Design review of a nanobody against a Lactobacillaceae ATP-binding cassette protein

The target, an ATP-binding cassette domain-containing protein, or possibly one domain of it: MAENIALGNLQQTSQDKIIWAANVAEISKDIEKWPDKYNTKISIDGTLSGGQQQRIAIARALLSSSKIIIFDEATSNLDVMTEQKVINNILQIPGKTFIFIAHRLKVAQQVKEVFVMQDGKIIEHGSHNALLKKHGQYYNFLYN

The starting nanobody: EVQLVESGGGLVQAGGSLRLSCVASGIKYPLYVAAWYRQPPGNERDWVATIEFDDPSYADSVKGRFTVSRDNAKNTLYLQMNSLEPEDTATYYCWDIWNKIWGQGTLVTVSS

Here is the predicted structure of the unmutated complex.
């Protein structure tokens, strides 16, 4: 049984903090359309899209007190515009380190450092622009 | 219409204290998620402190000397700066992370 990000559990988390996390994850408008809004309990058998599930998971991660947060394919089901908004919102949060593990290379354009992995090894690293100039494997992923 | 206004800057001797204020007006959300940055002369803006609801965070260079706090009733963010050093000389900016608004800055000069 999977538990949601405490959308129905307010004992340890203020509702304003939940609203903020949902806003950063670009899911607040969806939640506000639901009959119970932020008190909604989300079941595994629910009607949530893959993109809605991903944004709720992002919101849950943002409620963590951890200073390092890892997003493993966390935006793969989002359309391009929504993904850009979510990543931009996350990257504005100072004092935390965000690590994105992604197959989609659009995220790489927004981060300070990109690490390209092949066969379990880092084969290139640098900014998006620096890696483009090298015409290496990163370039080939974007244009081939 | 929507504004952040910093105040409390000025000239202070090394070892002294100042309290900066950042007052928000016309904002949609309270200053629940807000930060202080500073820009030393000729340098880039550096992060100083963040308050995320009730959870403060500090840059290593200011830990133990600076305290960030918030008064929601006044829509005001504070930075209490103690044991000031000449290296703390900068323009201090308030950043409202949730409402995505910068203040105009207030200058702090710490003389030796």
């Amino acid at each position: 049984m999977a538990e949601n990000i405490a959308l129905g559990n307010l004992q340890q988390t203020s509702q304003d903090k939940i609203i903020w996390a949902a806003n950063v994850a670009e899911i607040s408008k969806d939640i506000e359309k639901w009959p119970d809004k932020y008190n909604t309990k989300i079941s595994i058998d629910g009607t949530l899209s893959g993109g809605q599930q991903q944004r709720i998971a992002i919101a849950r991660a943002l409620l963590s007190s951890s200073k390092i947060i890892i997003f493993d394919e966390a935006t793969s089901n989002l359309d391009v515009m929504t993904e850009q908004k979510v990543i931009n919102n996350i990257l504005q949060i100072p004092g935390k380190t965000f690590i994105f593990i992604a197959h989609r290379l659009k995220v790489a354009q927004q981060v300070k450092e990109v690490f390209v992995m092949q066969d379990g090894k880092i084969i290139e690293h640098g900014s998006h622009n620096a890696l483009l100039k090298k015409h290496g494997q990163y370039y080939n992923f974007l244009y081939n | 219409e929507v504004q952040l206004v910093e105040s409390g800057g000025g000239l202070v001797q090394a070892g002294g204290s100042l309290r900066l204020s950042c007052v928000a007006s016309g904002i949609k959300y309270p200053l629940y998620v807000a930060a202080w940055y500073r820009q030393p002369p000729g340098n880039e803006r550096d992060w100083v402190a963040t308050i995320e609801f009730d959870d403060p965070s500090y840059a290593d260079s200011v830990k133990g000397r600076f305290t960030v706090s918030r008064d929601n009733a006044k829509n005001t963010l504070y930075l209490q700066m103690n044991s000031l050093e000449p290296e703390d000389t900068a323009t201090y900016y308030c950043w409202d992370i949730w409402n995505k608004i910068w203040g105009q800055g207030t200058l702090v000069t710490v003389s030796s």

The site comprised helical target residues, including Asp16, Lys17, Ile19, Trp20 and Asn23, and loop residues, including Ser14, Ser65, Lys67 and the stretch from Ile93 to Lys96. At the start, binder Tyr32, Val33, Glu52, Phe53 and Trp98 lay against the helix bearing target Trp20, while binder Trp47, Thr50 and Ile97 gathered around target Pro94. Numbering runs sequentially along each chain and follows no antibody scheme.

None of these binders was made or assayed; all structures and outcomes were computed. Every swap below was in the binder, and each candidate was built on and compared with the current lead, initially the starting nanobody.

1. The candidate carrying Tyr32Leu was predicted to bind far worse than the current lead. In CDR1, the tyrosine had rested against target Asp16 and hydrogen-bonded to it, and the variant could not be placed reliably. Leucine has no hydroxyl to offer a carboxylate, which may have mattered in these surroundings.

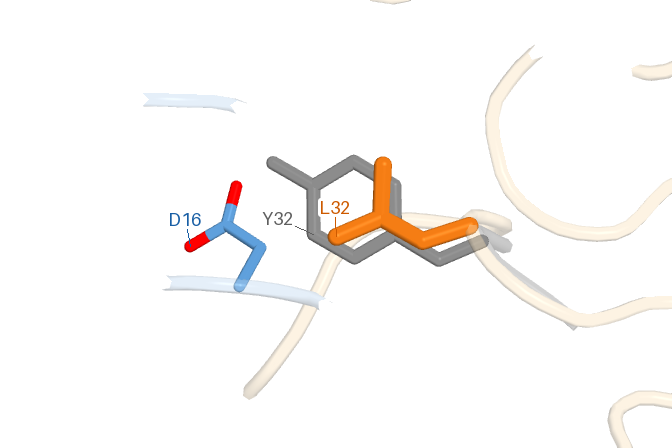
Tyr32Leu beside target Asp16, with the old side chain gray, the new one orange and target residues blue. Here and below, any dashes link polar atoms that lie close in one sampled model; a bond that most other predictions lack is treated as absent in the text.

2. Phe53Tyr probably left the binder much less tightly bound, according to the prediction. This CDR2 phenylalanine had lain against target Asp16, Lys17 and Trp20. Tyrosine kept the ring and added only a hydroxyl, yet no dependable binding mode emerged. The old contacts did not explain so large an effect.

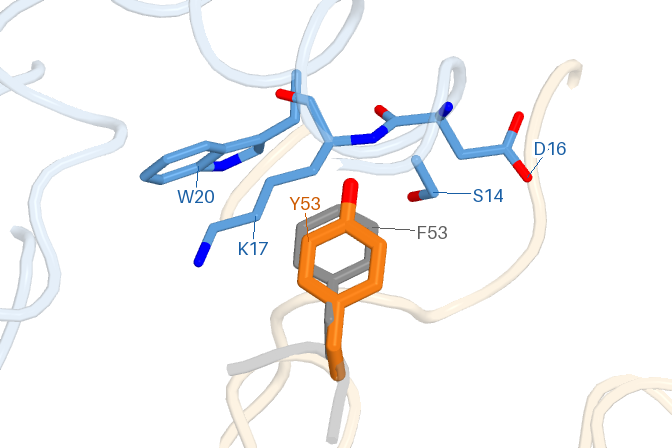
Phe53Tyr with target Ser14, Asp16, Lys17 and Trp20.

3. The Phe53Arg variant showed sharply reduced predicted binding, and its position on the target was uncertain. Arginine could in principle pair with target Asp16, but it also brought a positive charge to a position bordering target Lys17, plausibly a poor trade.

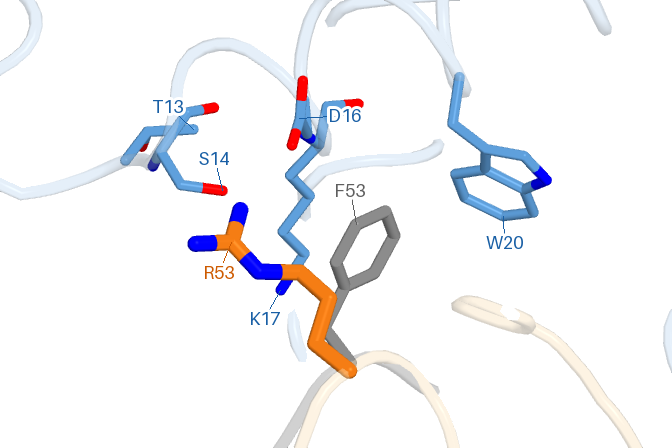
Phe53Arg laid onto the current lead's pose, near target Asp16, Lys17 and Trp20.

4. The computed affinity of Phe53Val came out far behind the current lead's, with no credible docking arrangement. Valine, short and branched, perhaps could neither cover the helix as the ring had nor offer a polar interaction in exchange.

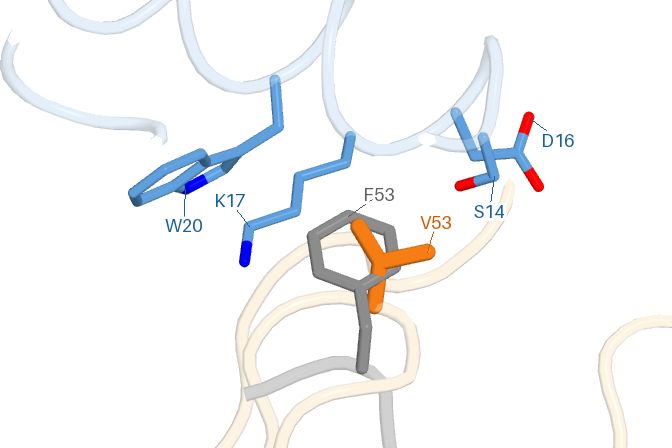
Phe53Val among target Ser14, Asp16, Lys17 and Trp20.

5. Lys100Gln was expected to weaken binding greatly. The CDR3 lysine had only grazed target Asn89 and Gln92, yet removing its charge left the complex poorly defined. Such marginal contacts offered no clear explanation.

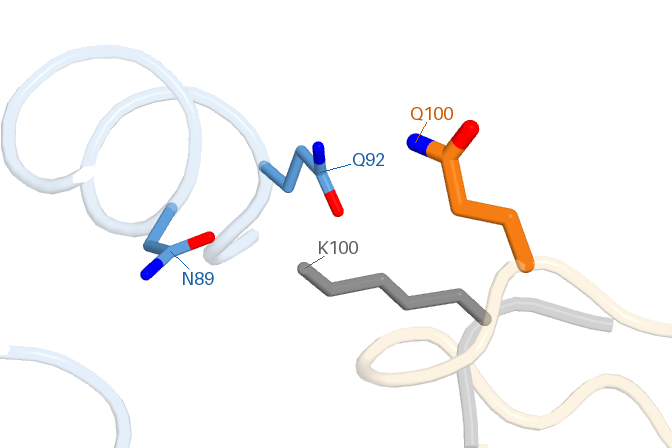
Lys100Gln near target Asn89 and Gln92.

6. After Asp55Ser, predicted affinity fell steeply. The CDR2 aspartate had formed a salt bridge with target Lys17, which a neutral serine could not reproduce, and the variant found no convincing placement. Negative charge here seemed to suit the lysine-rich site.

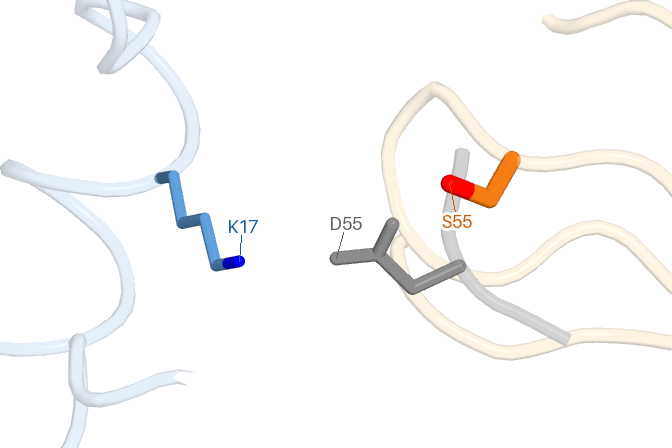
Asp55Ser beside target Lys17.

7. The candidate combining Tyr32Leu, Val33Pro, Glu52Leu and Lys100Ile underperformed the current lead by a wide predicted margin, and its interface was unresolved. Binder Val33 and Glu52 had both touched target Trp20, and Glu52 had paired with target Lys96. Proline might have distorted CDR1, but Tyr32Leu had already been costly alone, and the blame could not be apportioned.

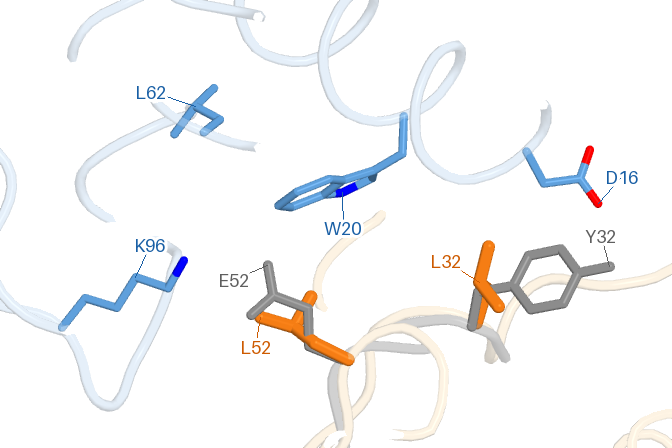
Glu52Leu and Tyr32Leu laid onto the current lead's pose, with target Asp16, Trp20 and Lys96.

8. Ala35Leu likely made binding much looser, as modelled, and gave no trustworthy complex. The alanine, at the end of CDR1, had just brushed target Pro94. Leucine may have been too bulky for that space or for the neighbouring binder residues.

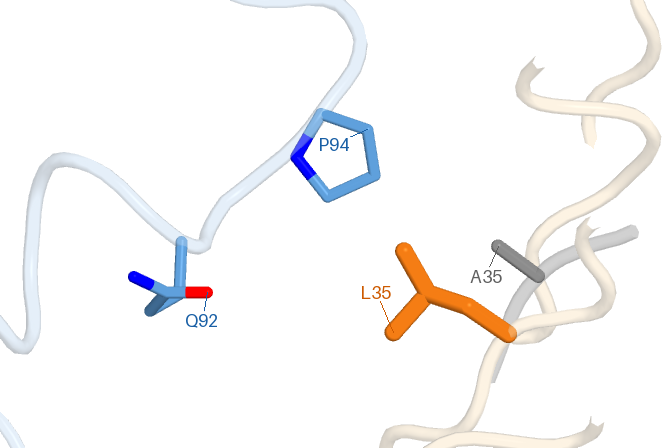
Ala35Leu near target Gln92 and Pro94.

9. The Ser57Leu variant showed improved predicted binding. The CDR2 serine had hydrogen-bonded to target Lys67, whereas leucine nestled against Lys67, Gly95 and Lys96. Lysines have long hydrocarbon stems, and covering them plausibly outweighed an exposed hydrogen bond. The gain came even though binder framework Lys63 now sat near the like charge of target Lys67. This candidate became the current lead.

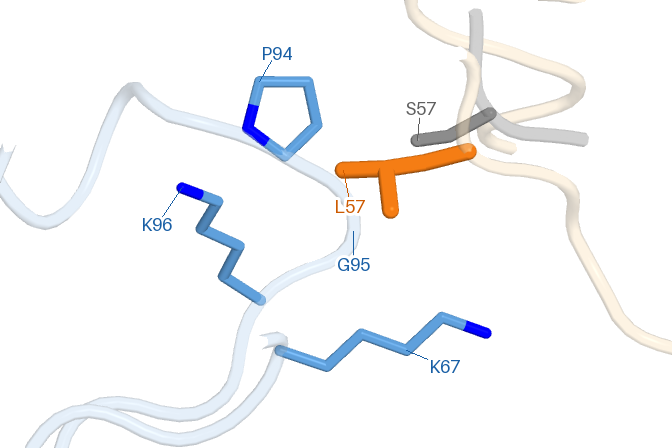
Ser57Leu with target Lys67, Pro94, Gly95 and Lys96.

10. With Val33Pro, Phe53Met, Asp55Glu and Ile97Gln together, computed affinity came out well behind, and no binding geometry could be trusted. The swaps altered contacts across the site: binder Val33 and Phe53 on the target's Trp20 helix, binder Asp55 (by now hydrogen-bonded to target Ser65), and binder Ile97 on target Pro94. Polar glutamine seemed a poor partner for a proline ring, but no swap was isolated.

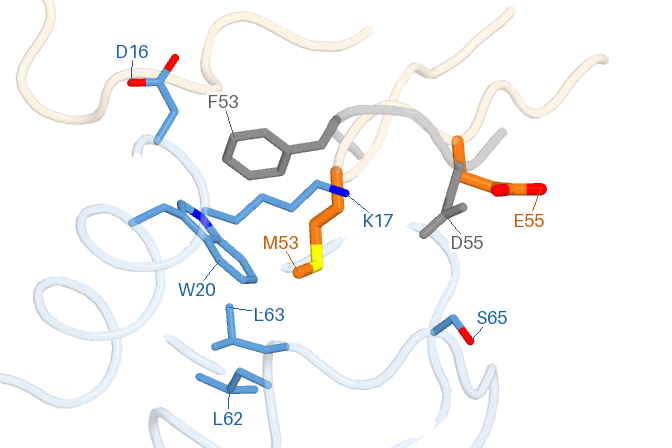
Phe53Met and Asp55Glu with target Asp16, Lys17, Trp20 and Ser65.

11. Glu52Leu was expected to strengthen binding. The CDR2 glutamate had touched target Trp20 and formed a salt bridge with target Lys96. Leucine instead lay against target Ile93 and Lys96, and binder Thr50 gained a hydrogen bond to the backbone of target Pro94. This partly nonpolar spot apparently suited a hydrocarbon better than a charge, which is costly to strip of water. The swap joined Ser57Leu in the current lead.

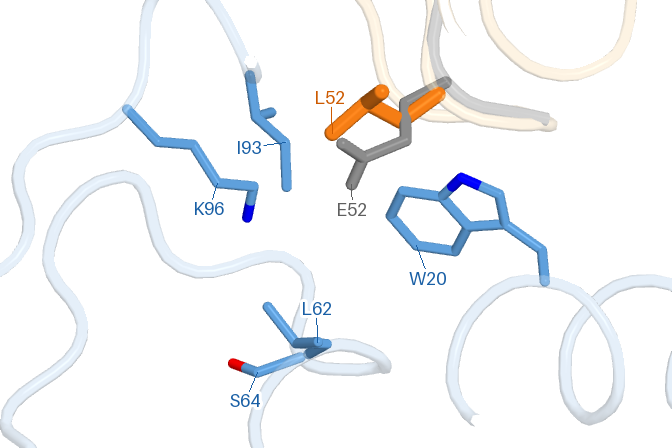
Glu52Leu among target Trp20, Ile93 and Lys96.

12. After Tyr32Leu, Val33Ala, Phe53Asp and Pro56Ile, predicted affinity improved. Binder Leu32 gave up the tyrosine's hydrogen bond but spread across target Asp16, Lys17 and Trp20, the residues Phe53 had covered. Binder Asp53 hydrogen-bonded to target Ser14 and leaned on Lys17, Ala33 kept the contact with target Trp20, and position 56 had no lasting contact before or after.

Nearby, binder Leu52 reached target Trp20, and binder Asp54 formed a salt bridge with target Lys17. Binder Tyr29 left target Asp16 and hydrogen-bonded to Asn23, while binder Asp55 lost its hydrogen bond to target Ser65. Leucine at 32, so costly alone in the starting design, may have worked here because position 53 had become small and polar, though no swap could be credited individually. All four entered the current lead.

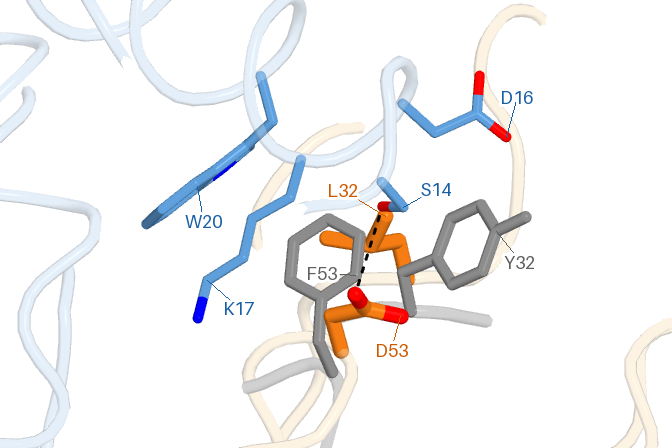
Tyr32Leu and Phe53Asp with target Ser14, Asp16, Lys17 and Trp20.

13. The candidate carrying Leu52Phe fell far short of the current lead in predicted binding. Phenylalanine kept leucine's contacts with target Trp20, Ile93 and Lys96 and added Lys17. Binder Tyr29 gained contact with target Ile19, and binder Trp98 with Asn23. However, Tyr29 lost its hydrogen bond to Asn23, binder Asp54 lost its salt bridge to Lys17, and binder Asp55 switched from Lys96 to Lys17. The larger ring seemed to buy extra contact by disturbing the polar network.

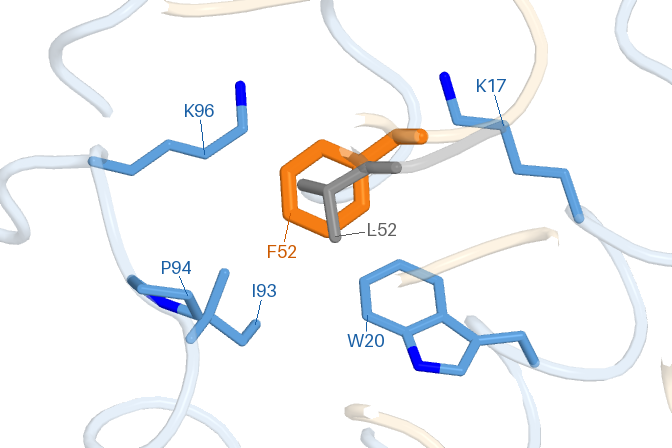
Leu52Phe with target Lys17, Trp20, Ile93 and Lys96.

14. Leu32Ala, Leu52Phe, Asp54Glu and Leu57Ala probably left the binder far more weakly attached, going by the prediction, and its orientation was indeterminate. The alanines removed side chains that had covered the target's Trp20 helix and its Lys67, Gly95 and Lys96, while glutamate lengthened the partner of target Lys17. Since Leu52Phe had been very damaging alone, little could be concluded about the others.

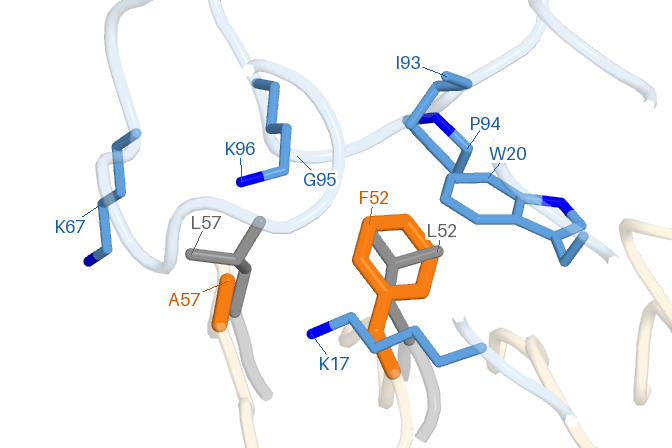
Leu52Phe and Leu57Ala with target Trp20, Lys67, Ile93, Gly95 and Lys96.

15. The variant with Asp53Gln, Asp55Ser, Leu57Glu and Trp98Ile showed greatly reduced computed binding and no reliable fit. It removed acidic side chains beside target Lys17 and Lys96, put a charge where leucine had packed, and took away the broad CDR3 ring lying on target Ile19 and Trp20. Any of these could have contributed.

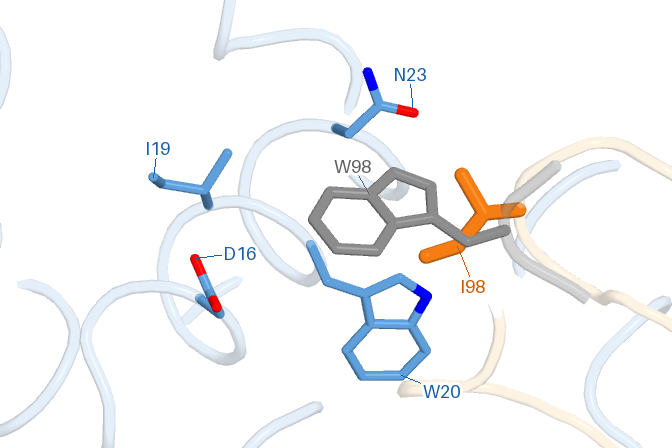
Trp98Ile laid onto the current lead's pose, near target Asp16, Ile19, Trp20 and Asn23.

16. The modelled affinity of the candidate with Thr50Leu, Asp55Asn, Trp95Tyr and Ile97Tyr came out far behind, with its placement in doubt. Leucine could not make binder Thr50's hydrogen bond to the target backbone, asparagine could not keep the salt bridge to target Lys96, and tyrosine at 97 may have crowded target Pro94. Binder Trp95 had scarcely met target Gln92. The effects could not be separated.

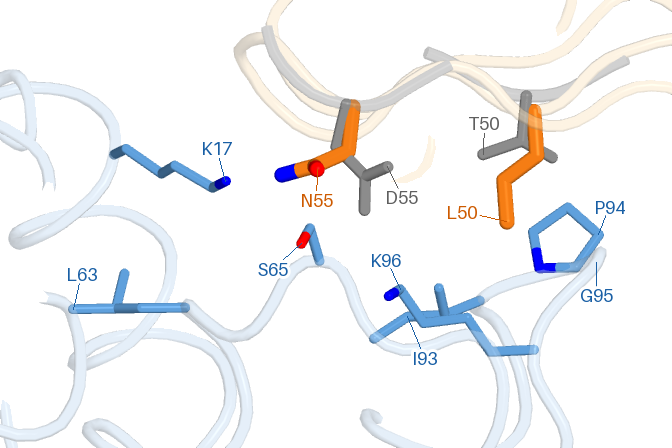
Thr50Leu and Asp55Asn laid onto the current lead's pose, with target Ser65, Pro94 and Lys96.

17. Thr50Met was expected to weaken binding severely, and it yielded no well-defined complex. This CDR2 threonine had both pressed against target Pro94 and hydrogen-bonded to its backbone. Methionine is longer and lacks the hydroxyl, so the result suggested a need for compactness, a hydrogen-bond donor, or both.

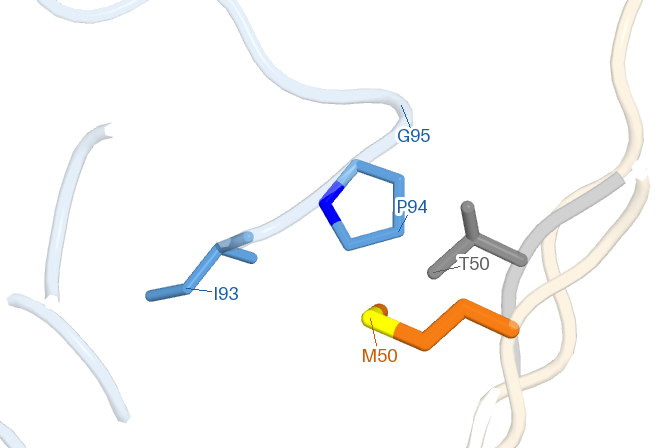
Thr50Met beside target Ile93, Pro94 and Gly95.

18. After Tyr29Ile, Thr50Ile, Leu52Gln and Asp54Gln, predicted affinity dropped heavily and the binding mode was unclear. The isoleucines lacked the hydroxyls suited to bonding with target Asn23 and the Pro94 backbone. Glutamine at 52 put a polar group among target Trp20, Ile93 and Lys96, and at 54 it removed the charge paired with target Lys17. The result fitted earlier losses at binder positions 50 and 52 without isolating a cause.

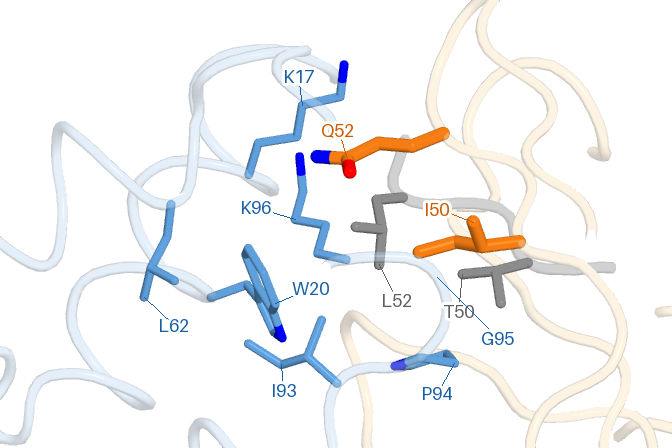
Leu52Gln and Thr50Ile with target Trp20, Ile93, Pro94 and Lys96.

The best design was candidate 12, carrying Tyr32Leu, Val33Ala, Glu52Leu, Phe53Asp, Pro56Ile and Ser57Leu. It was predicted to bind far better than the start, and its interface was modelled with confidence.

Its sequence: EVQLVESGGGLVQAGGSLRLSCVASGIKYPLLAAAWYRQPPGNERDWVATILDDDILYADSVKGRFTVSRDNAKNTLYLQMNSLEPEDTATYYCWDIWNKIWGQGTLVTVSS

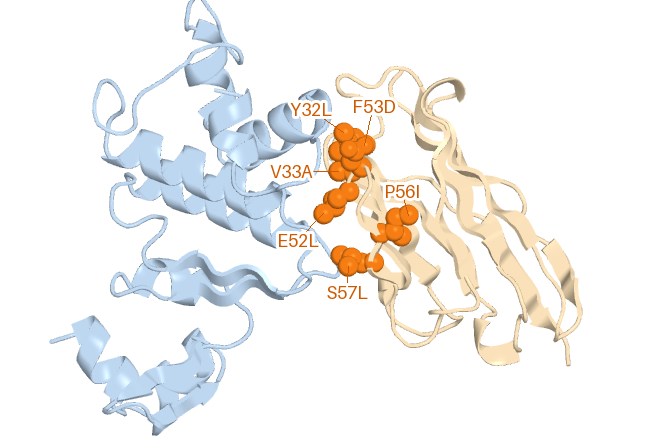
The final complex, with the target pale blue, the binder pale orange and side chains that differ from the start as orange spheres.

Overall, the predictions favored nonpolar cover over target Trp20 and the Ile93 to Lys96 loop. Single swaps supported leucine at binder positions 52 and 57, and a compact threonine at 50, bonded to the Pro94 backbone. Binder Leu32, Ala33 and Trp98 covered target Trp20, while Tyr37, Trp47 and Ile97 surrounded target Pro94, although none of these was shown to help on its own.

Around that core, the predictions favored acidic and hydrogen-bonding side chains: binder Asp53 toward target Ser14, Asp54 toward Lys17, Asp55 toward Lys96 and Tyr29 toward Asn23. Binder Leu32 and Asp53 were favored only as part of a set with Ala33 and Ile56, so they are best kept together.

The predictions disfavored extra bulk at binder positions 35 and 50, an aromatic ring at 52, and loss of charge at 55 or, for unclear reasons, at 100. Tyrosine, arginine and valine at 53 each fared badly in the starting design. Added contact was no guarantee of better predicted binding when it came at the expense of the surrounding salt bridges and hydrogen bonds.